# Mutating a minibinder against a SacI family restriction endonuclease

The target is a bacterial restriction endonuclease of the SacI family, or possibly one domain of it: MADPGEILENAFRRAGNSLDKPFIRNQQILNRVNDVARNLSNRAGARLLLSCALAKIHRPAVDIRKPYTEIGDADTFSGRAEYDEKYVWPFAAKYQLPVNATTAFLTPGFRTINVPLALPLAISGRPKQMYIDTIQLLDDVHQEKITAELLLVETIRQLLLLKQEQEERMAQLLQELQTTASGIPLSVEEIVQLIAQHLASPKTSRLPVLIIAAAYQVVGKTLGESMRPLYAHNAADEQTGAIGDVEIMLIEENKLVTCYEMKAKDVTTVDADLALQKIVRAGIRVDSYIFITTAPIDNDVAEYVKTFYRKTNGIEFAILDCVGFLRHFLHLFHRVRQDFLNAYQSLVLAEPESAVSQPVKELFLTLRRVAEFDKSND

The starting design is a 69-residue minibinder: KVSEEKRKEIKDKLMEVVPKAFAKGMDKDEIEKVVDEVEPFLQSGDPSDEKYKDIMKMLDKVLKEIEEN

The two are predicted to dock like this:
């Protein structure tokens, strides 16, 4: 029969061609698919459903409820390694389906890798109902109330509908920002307030990288400097020889001169020592190595880092506050403050879900809308 | 001077409320409703002292409810 990749592509085309009509007639079963595929609190359940349905279609002899080879039965399969990681995640990434980029295949929430996914099961995962619905959907296929093909295509349909709804909401938020454009541009302090409030929110550890990136996008060429692409090597930067989270080159000499290392936590002497070791091992001389932190700066660590200049015969190490960097940058380059804000917004919105979630992107747009409310009245 | 100061105070308060509501897990639609209730006041040319007081009281109530949860 068709390989697993072809099965997914066929189901994607089928779902896309009939978005307005459910493939499952039983309303109770359809509601379970909706609860799993569209769950705003847990975006990993859909990957499990896709993987198990795919496995059952590919190998009809397996029990869809047994996605763990550790169960030891002849009708088991490897849901995570053989189907999810190999086929389902690449497929979901290709079509930008609204699922988490990483997952433990819900195993911690089900509290098992060696028994079938069947009730009763001691569920610790949240939302609990989503886990129950997942188990019941696998049983619905096992009991032949629906086919694995119908489960696969309906799950894809629900994901496509959710994606469409999110895109429409984002477009609306962006349109609302544009309708107020005739006022006085935001001041530096208004931009700082906006971004600082966003940074203080949960799950924003990616944002400091984007602040530095936006700064260099708007002034780098004028300074004779360019930033290496942020996304050139998204996995194993530490293992491929990358010196920091953001690397700055001299344009004329093609020479690495400044590295930024972002810390969502306080910077420690261990962090500093590791950075020094990394530079020494790479044999690359930078002029400056800068930690950017959103946490308070320990004075003893700041003093420790200052000693590195003489130890390295001229490499300047510093620890800077992220909001402080932003404030000084925008006041120094006041004329580019609007270009900076627009560049920063574009970078935030372009991030994949796993780096900057949809709610965090929407929060930024809401905060900017609030910041700009009274521009046109004066 | 009073109208501009009233709008600035409401705007600053809203800028504080929105991210705190988000951090405490308030639903996006509920946050948007708070923003939408305030928006006409911020677009008004000369808001009354009574409306100003009503909006500030509403925003303080939202903050209190967030902090109690």
């Amino acid at each position: 029969m068709a390989d697993p990749g072809e099965i997914l592509e066929n189901a994607f085309r089928r779902a896309g061609n009939s978005l307005d009509k459910p493939f499952i007639r039983n309303q109770q079963i359809l509601n379970r698919v909706n609860d799993v595929a569209r769950n705003l609190s847990n975006r990993a359940g859909a990957r499990l459903l896709l993987s198990c349905a795919l496995a059952k279609i590919h190998r009809p002899a397996v029990d869809i409820r047994k996605p763990y080879t550790e169960i030891g039965d002849a009708d088991t399969f490897s849901g995570r390694a053989e189907y999810d990681e190999k086929y389902v995640w690449p497929f979901a990434a290709k079509y930008q389906l609204p699922v988490n980029a990483t997952t433990a295949f819900l195993t911690p929430g089900f509290r098992t890798i060696n028994v079938p996914l069947a009730l009763p099961l001691a569920i610790s995962g949240r939302p609990k109902q989503m886990y129950i619905d997942t188990i019941q959907l696998l049983d619905d296929v096992h009991q032949e109330k629906i086919t694995a093909e119908l489960l696969l295509v309906e799950t894809i349909r629900q994901l496509l509908l959710l994606k469409q709804e999110q895109e429409e909401r984002m477009a609306q938020l962006l349109q609302e920002l544009q309708t107020t454009a005739s006022g006085i541009p935001l001041s530096v302090e208004e931009i700082v307030q906006l971004i600082a409030q966003h940074l203080a929110s949960p799950k924003t550890s990616r944002l400091p990288v984007l602040i530095i990136a936006a700064a260099y996008q708007v002034v780098g060429k004028t300074l004779g400097e360019s930033m290496r692409p942020l996304y050139a090597h998204n996995a194993a930067d530490e293992q491929t020889g990358a010196i920091g989270d953001v690397e700055i080159m001299l344009i004329e000499e093609n020479k690495l001169v400044t590295c930024y290392e972002m810390k969502a936590k306080d910077v420690t002497t261990v962090d500093a020592d590791l950075a020094l070791q990394k530079i020494v091992r790479a044999g690359i001389r930078v002029d400056s190595y800068i930690f950017i932190t959103t946490a308070p700066i320990d004075n003893d660590v700041a003093e420790y880092v200052k000693t590195f200049y003489r130890k390295t015969n001229g490499i300047e190490f510093a620890i800077l506050d992220c909001v402080g960097f932003l404030r000084h940058f925008l006041h120094l380059f006041h004329r580019v403050r609007q270009d900076f804000l627009n560049a920063y917004q574009s970078l935030v919105l372009a991030e994949p879900e796993s780096a900057v979630s949809q709610p965090v992107k929407e929060l930024f747009l809401t905060l900017r809308r609030v910041a700009e409310f009274d521009k046109s009245n004066d | 001077k009073v109208s501009e100061e009233k709008r600035k105070e409401i705007k600053d308060k809203l800028m504080e409320v929105v991210p705190k509501a988000f951090a405490k897990g308030m639903d996006k639609d509920e946050i948007e409703k708070v923003v939408d209730e305030v928006e006409p006041f911020l677009q008004s040319g000369d808001p009354s002292d009574e409306k100003y007081k009503d909006i500030m009281k509403m925003l303080d109530k939202v903050l209190k409810e967030i902090e109690e949860n």

The site on the target includes a helical stretch carrying L363, L367, R369, V370 and A371, followed by a loop from F373 to D378. Nearby lie Q193 and Q197, on another helix, and the loop residues S201 and P202. The binder met this surface with its first two helices.

All structures and binding outcomes here are computer predictions, with nothing measured. Each trial was compared with the best design so far, called the reference.

## Trial 1: L14W and L42I

In the starting binder, L14 on the first helix rested against the target's V370, and L42 on the second lay against F373. The predicted effect of L14W and L42I together was weaker binding.

The variant could not be placed reliably on the target. Tryptophan may have been too bulky, or isoleucine the wrong shape, but the paired mutations cannot be judged separately.

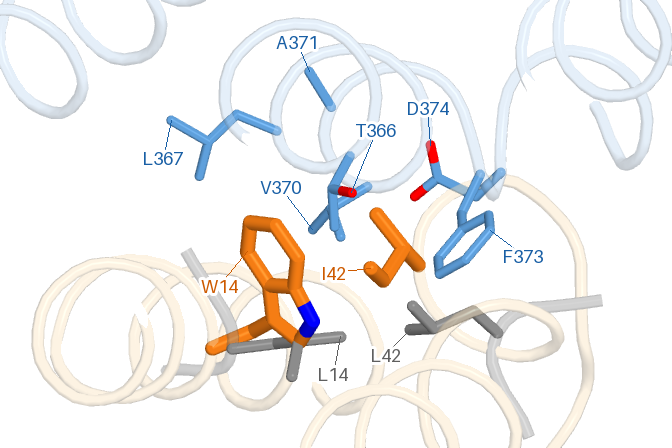
L14W and L42I laid onto the earlier design's pose near V370 and F373, with old side chains in gray, new ones in orange and target residues in blue. Each close-up shows one of several predicted models, with close polar atoms joined by dashes; the text goes by what most predictions agree on, which may be fewer bonds.

## Trial 2: K8Q

K8, on the binder's first helix, had no lasting contact with the target. For the K8Q variant, predicted binding improved, and it became the reference.

Glutamine made no lasting contact either. Elsewhere, the binder's K11 left the target's V370, and its K28 came near the similarly charged R169. These shifts do not explain the gain.

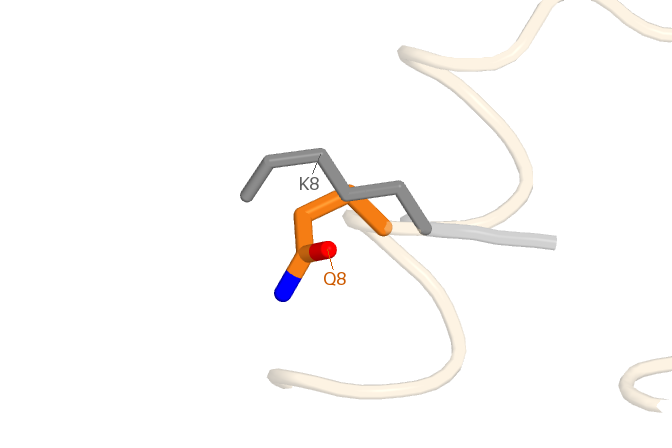
K8Q, with no target residue close enough to be drawn.

## Trial 3: L42V

The binder's L42 touched the target's F373 and made a backbone-to-backbone hydrogen bond with K375. Predicted affinity after L42V was reduced.

Valine still reached F373, but the hydrogen bond disappeared. The binder's R7 also lost touch with K375, while V35 picked up R369 and Q43 picked up F373. A shorter side chain may have made the helix settle differently against the target's loop.

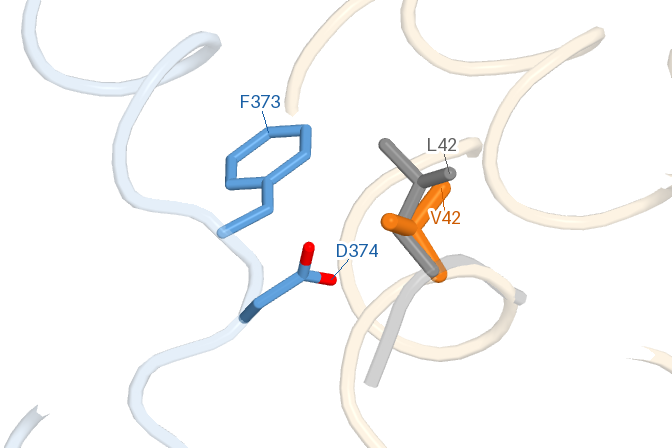
L42V beside the target's F373 and D374.

## Trial 4: K11E and D12A

On the binder's first helix, K11 lay against the target's A371 and hydrogen-bonded to the backbone of A371 and F373. D12 only grazed Q193. Under K11E and D12A, computed affinity went down sharply.

No dependable bound structure emerged. Lysine can donate hydrogen bonds to the exposed carbonyls at the end of a helix, and glutamate cannot. That makes K11E a plausible cause, although it was never separated from D12A.

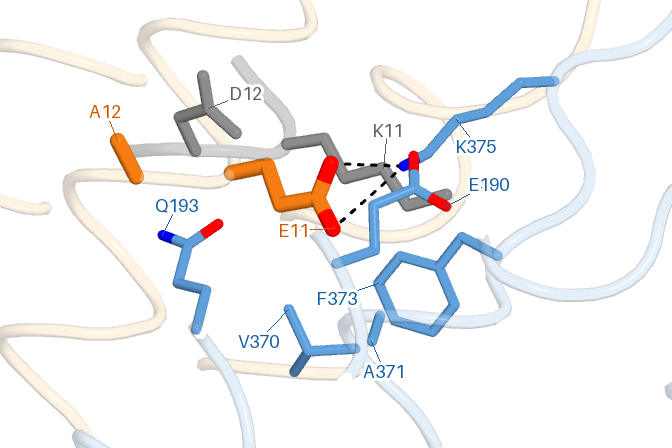
K11E and D12A near the target's Q193, A371 and F373.

## Trial 5: Q43N

Q43, on the binder's second helix, used its backbone to hydrogen-bond with the target's S376. The expected effect of Q43N was that binding got weaker.

The bound arrangement became uncertain. Asparagine keeps the amide but holds it closer to the main chain, where it may have disturbed the geometry needed to meet S376.

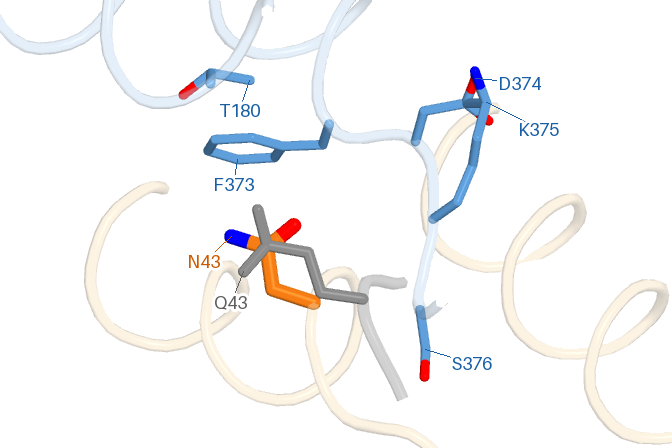
Q43N beside the target's F373, K375 and S376.

## Trial 6: P19E

P19, in the binder's first helix, sat against the target's Q197 and L367. For the P19E variant, predicted binding deteriorated a great deal.

There was no trustworthy placement to inspect. Removing a proline often helps a helix, but this swap put a charge beside a leucine, where shedding water would presumably be costly.

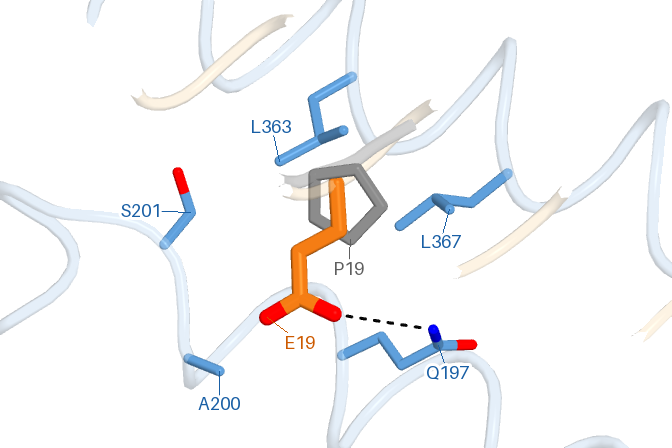
P19E near the target's Q197, L363 and L367.

## Trial 7: A23F

The small A23, on the binder's first helix, touched the target's P202. Modelled affinity after A23F was reduced.

The new ring reached S201, P202, V360 and L363, and the binder's K11 gained a salt bridge with E190. However, the binder's F22 lost P359, P19 lost Q197, and K11 lost its hydrogen bond to F373. The larger residue seems to have displaced its neighbors, so added contact did not mean a better fit.

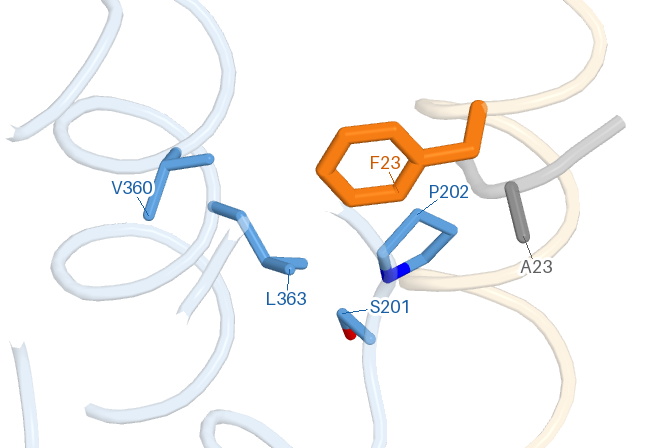
A23F against the target's S201, P202, V360 and L363.

## Trial 8: M15H

From the binder's first helix, M15 nestled among the target's Q193, L194, L367, V370 and A371. Under M15H, predicted affinity fell steeply.

The variant had no convincing position on the target. Methionine is flexible and nonpolar, and a rigid, polar ring was probably a poor match for this largely hydrophobic patch.

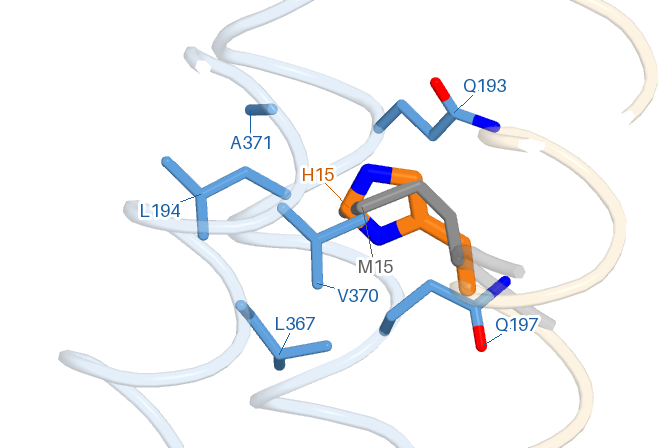
M15H among the target's L194, L367, V370 and A371.

## Trial 9: Q43D

This mutation returned to the binder's Q43, whose backbone bonded with the target's S376. The predicted effect of Q43D was weaker binding.

As with asparagine, the complex could not be modelled with confidence. Since the neutral residue also lost ground, charge is unlikely to be the whole story. Both are short, polar side chains that tend to be unfavorable within helices.

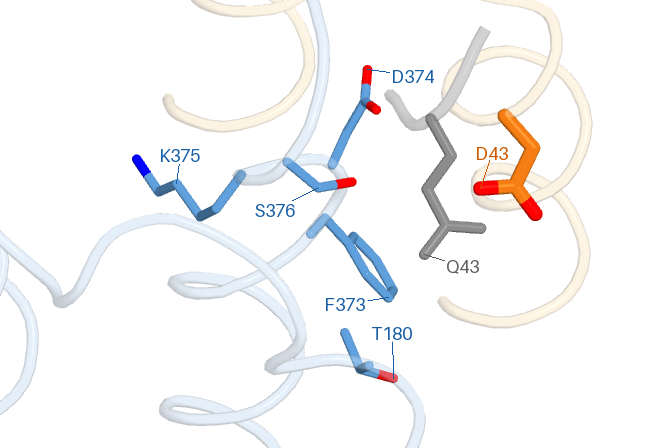
Q43D near the target's F373, D374 and S376.

## Trial 10: E39F

E39, on the binder's second helix, formed a salt bridge with the target's R369 and leaned on F373. For the E39F variant, modelled binding deteriorated severely.

No reliable complex was obtained. Phenylalanine might pair with F373 in principle, but it cannot form the salt bridge, and its bulk may have crowded the site.

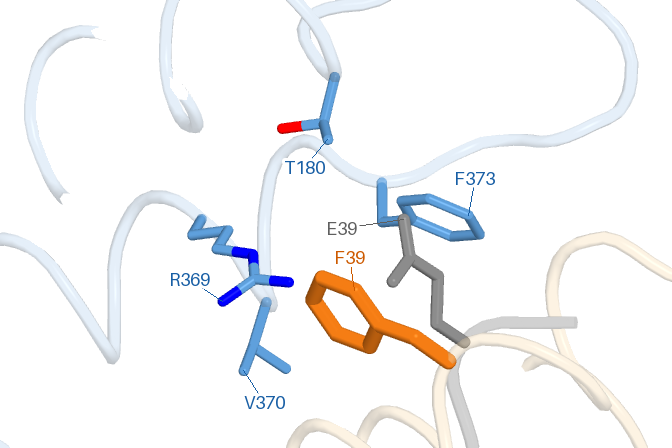
E39F beside the target's R369 and F373.

## Trial 11: F22T

The binder's F22, on the first helix, covered the target's S201, P359, V360 and L363. Predicted affinity after F22T was greatly reduced.

Where the variant would sit was unclear. Threonine is much smaller and partly polar, so it likely left this mostly nonpolar surface uncovered.

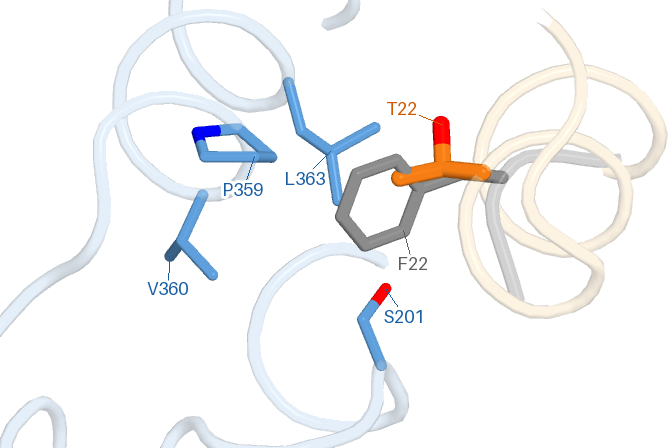
F22T facing the target's S201, P359, V360 and L363.

## Trial 12: Q43T

The reference still had glutamine at binder position 43, linked through its backbone to the target's S376. Under Q43T, computed affinity went up substantially, and the variant became the reference, with K8Q retained.

Threonine kept the backbone-to-backbone hydrogen bond with S376 and added contact with F373. Unlike asparagine and aspartate, it has a methyl group, which may supply a nonpolar surface for the target's ring.

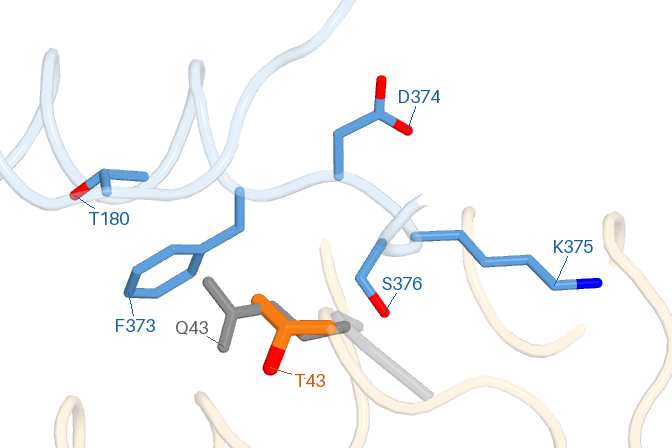
Q43T beside the target's F373 and S376.

## Trial 13: M15Q

In the new reference, the binder's M15 touched the target's L194, L367, V370 and A371. The computed effect of M15Q was that binding got weaker.

Of those partners, Q15 kept only V370, though it gained a backbone-mediated hydrogen bond with Q197 and the binder's L14 reached F373. Glutamine is flexible and close to methionine in length, so this result and M15H together suggest that the position needs nonpolar character.

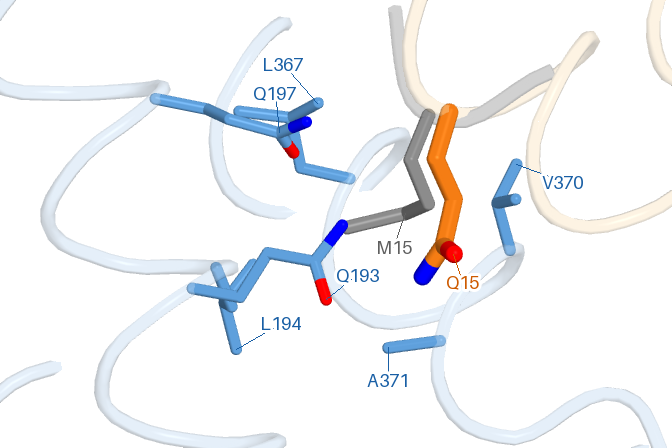
M15Q near the target's L194, Q197, L367 and V370.

## Trial 14: P19T and G45P

The binder's P19 rested on the target's Q197 and L367, while G45, in the loop after the second helix, just brushed K375. For the variant with P19T and G45P, predicted binding improved, and both mutations were kept.

T19 hydrogen-bonded to Q197 and touched S201 and L363, and P45 lay against D378. The binder's M15 traded A371 for Q197. Threonine, smaller than the glutamate tried earlier and uncharged, may suit this mixed surface, while proline may stiffen the loop. Neither was tried alone, so the credit cannot be assigned.

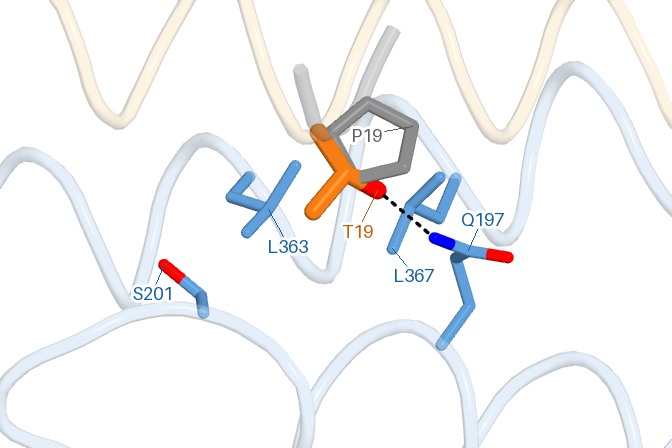
P19T near the target's Q197, S201, L363 and L367.

## What this target wants from a binder

The best design overall carried K8Q, P19T, Q43T and G45P: KVSEEKRQEIKDKLMEVVTKAFAKGMDKDEIEKVVDEVEPFLTSPDPSDEKYKDIMKMLDKVLKEIEEN

Its interface was modelled with confidence, and its predicted binding was far better than that of the starting design.

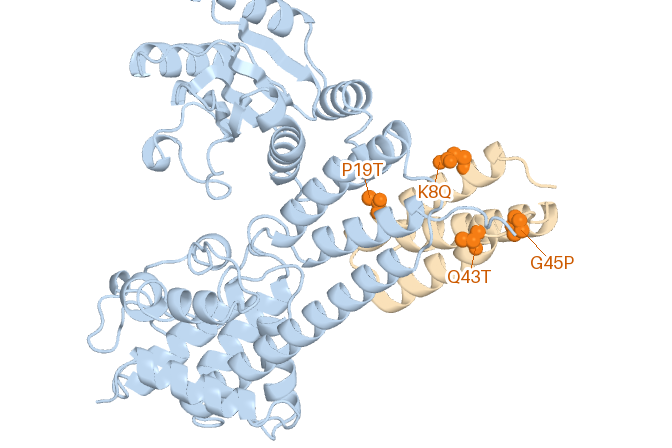
The final complex, with the target in pale blue, the binder in pale orange and side chains that differ from the start as orange spheres.

On the binder's first helix, the predictions favor a flexible, nonpolar M15 against the target's L194, L367 and V370, and a large hydrophobic F22 over P359 and L363. They also favor a small residue at 23 and, on evidence from paired mutations, a hydrogen-bond donor such as K11 for the backbone of A371 and F373.

On the second helix, they favor an acidic E39, which joined the binder's E32 and D36 in salt bridges to the target's R369. Leucine at 42 and threonine at 43 suit F373, with the backbone of T43 bonded to S376. T19 and P45 are supported only as a pair, and the predicted benefit of Q8 remains unexplained.

The predictions argue against polar replacements at binder positions 15 and 22, glutamate at 19, phenylalanine at 23 or 39, valine at 42, and asparagine or aspartate at 43.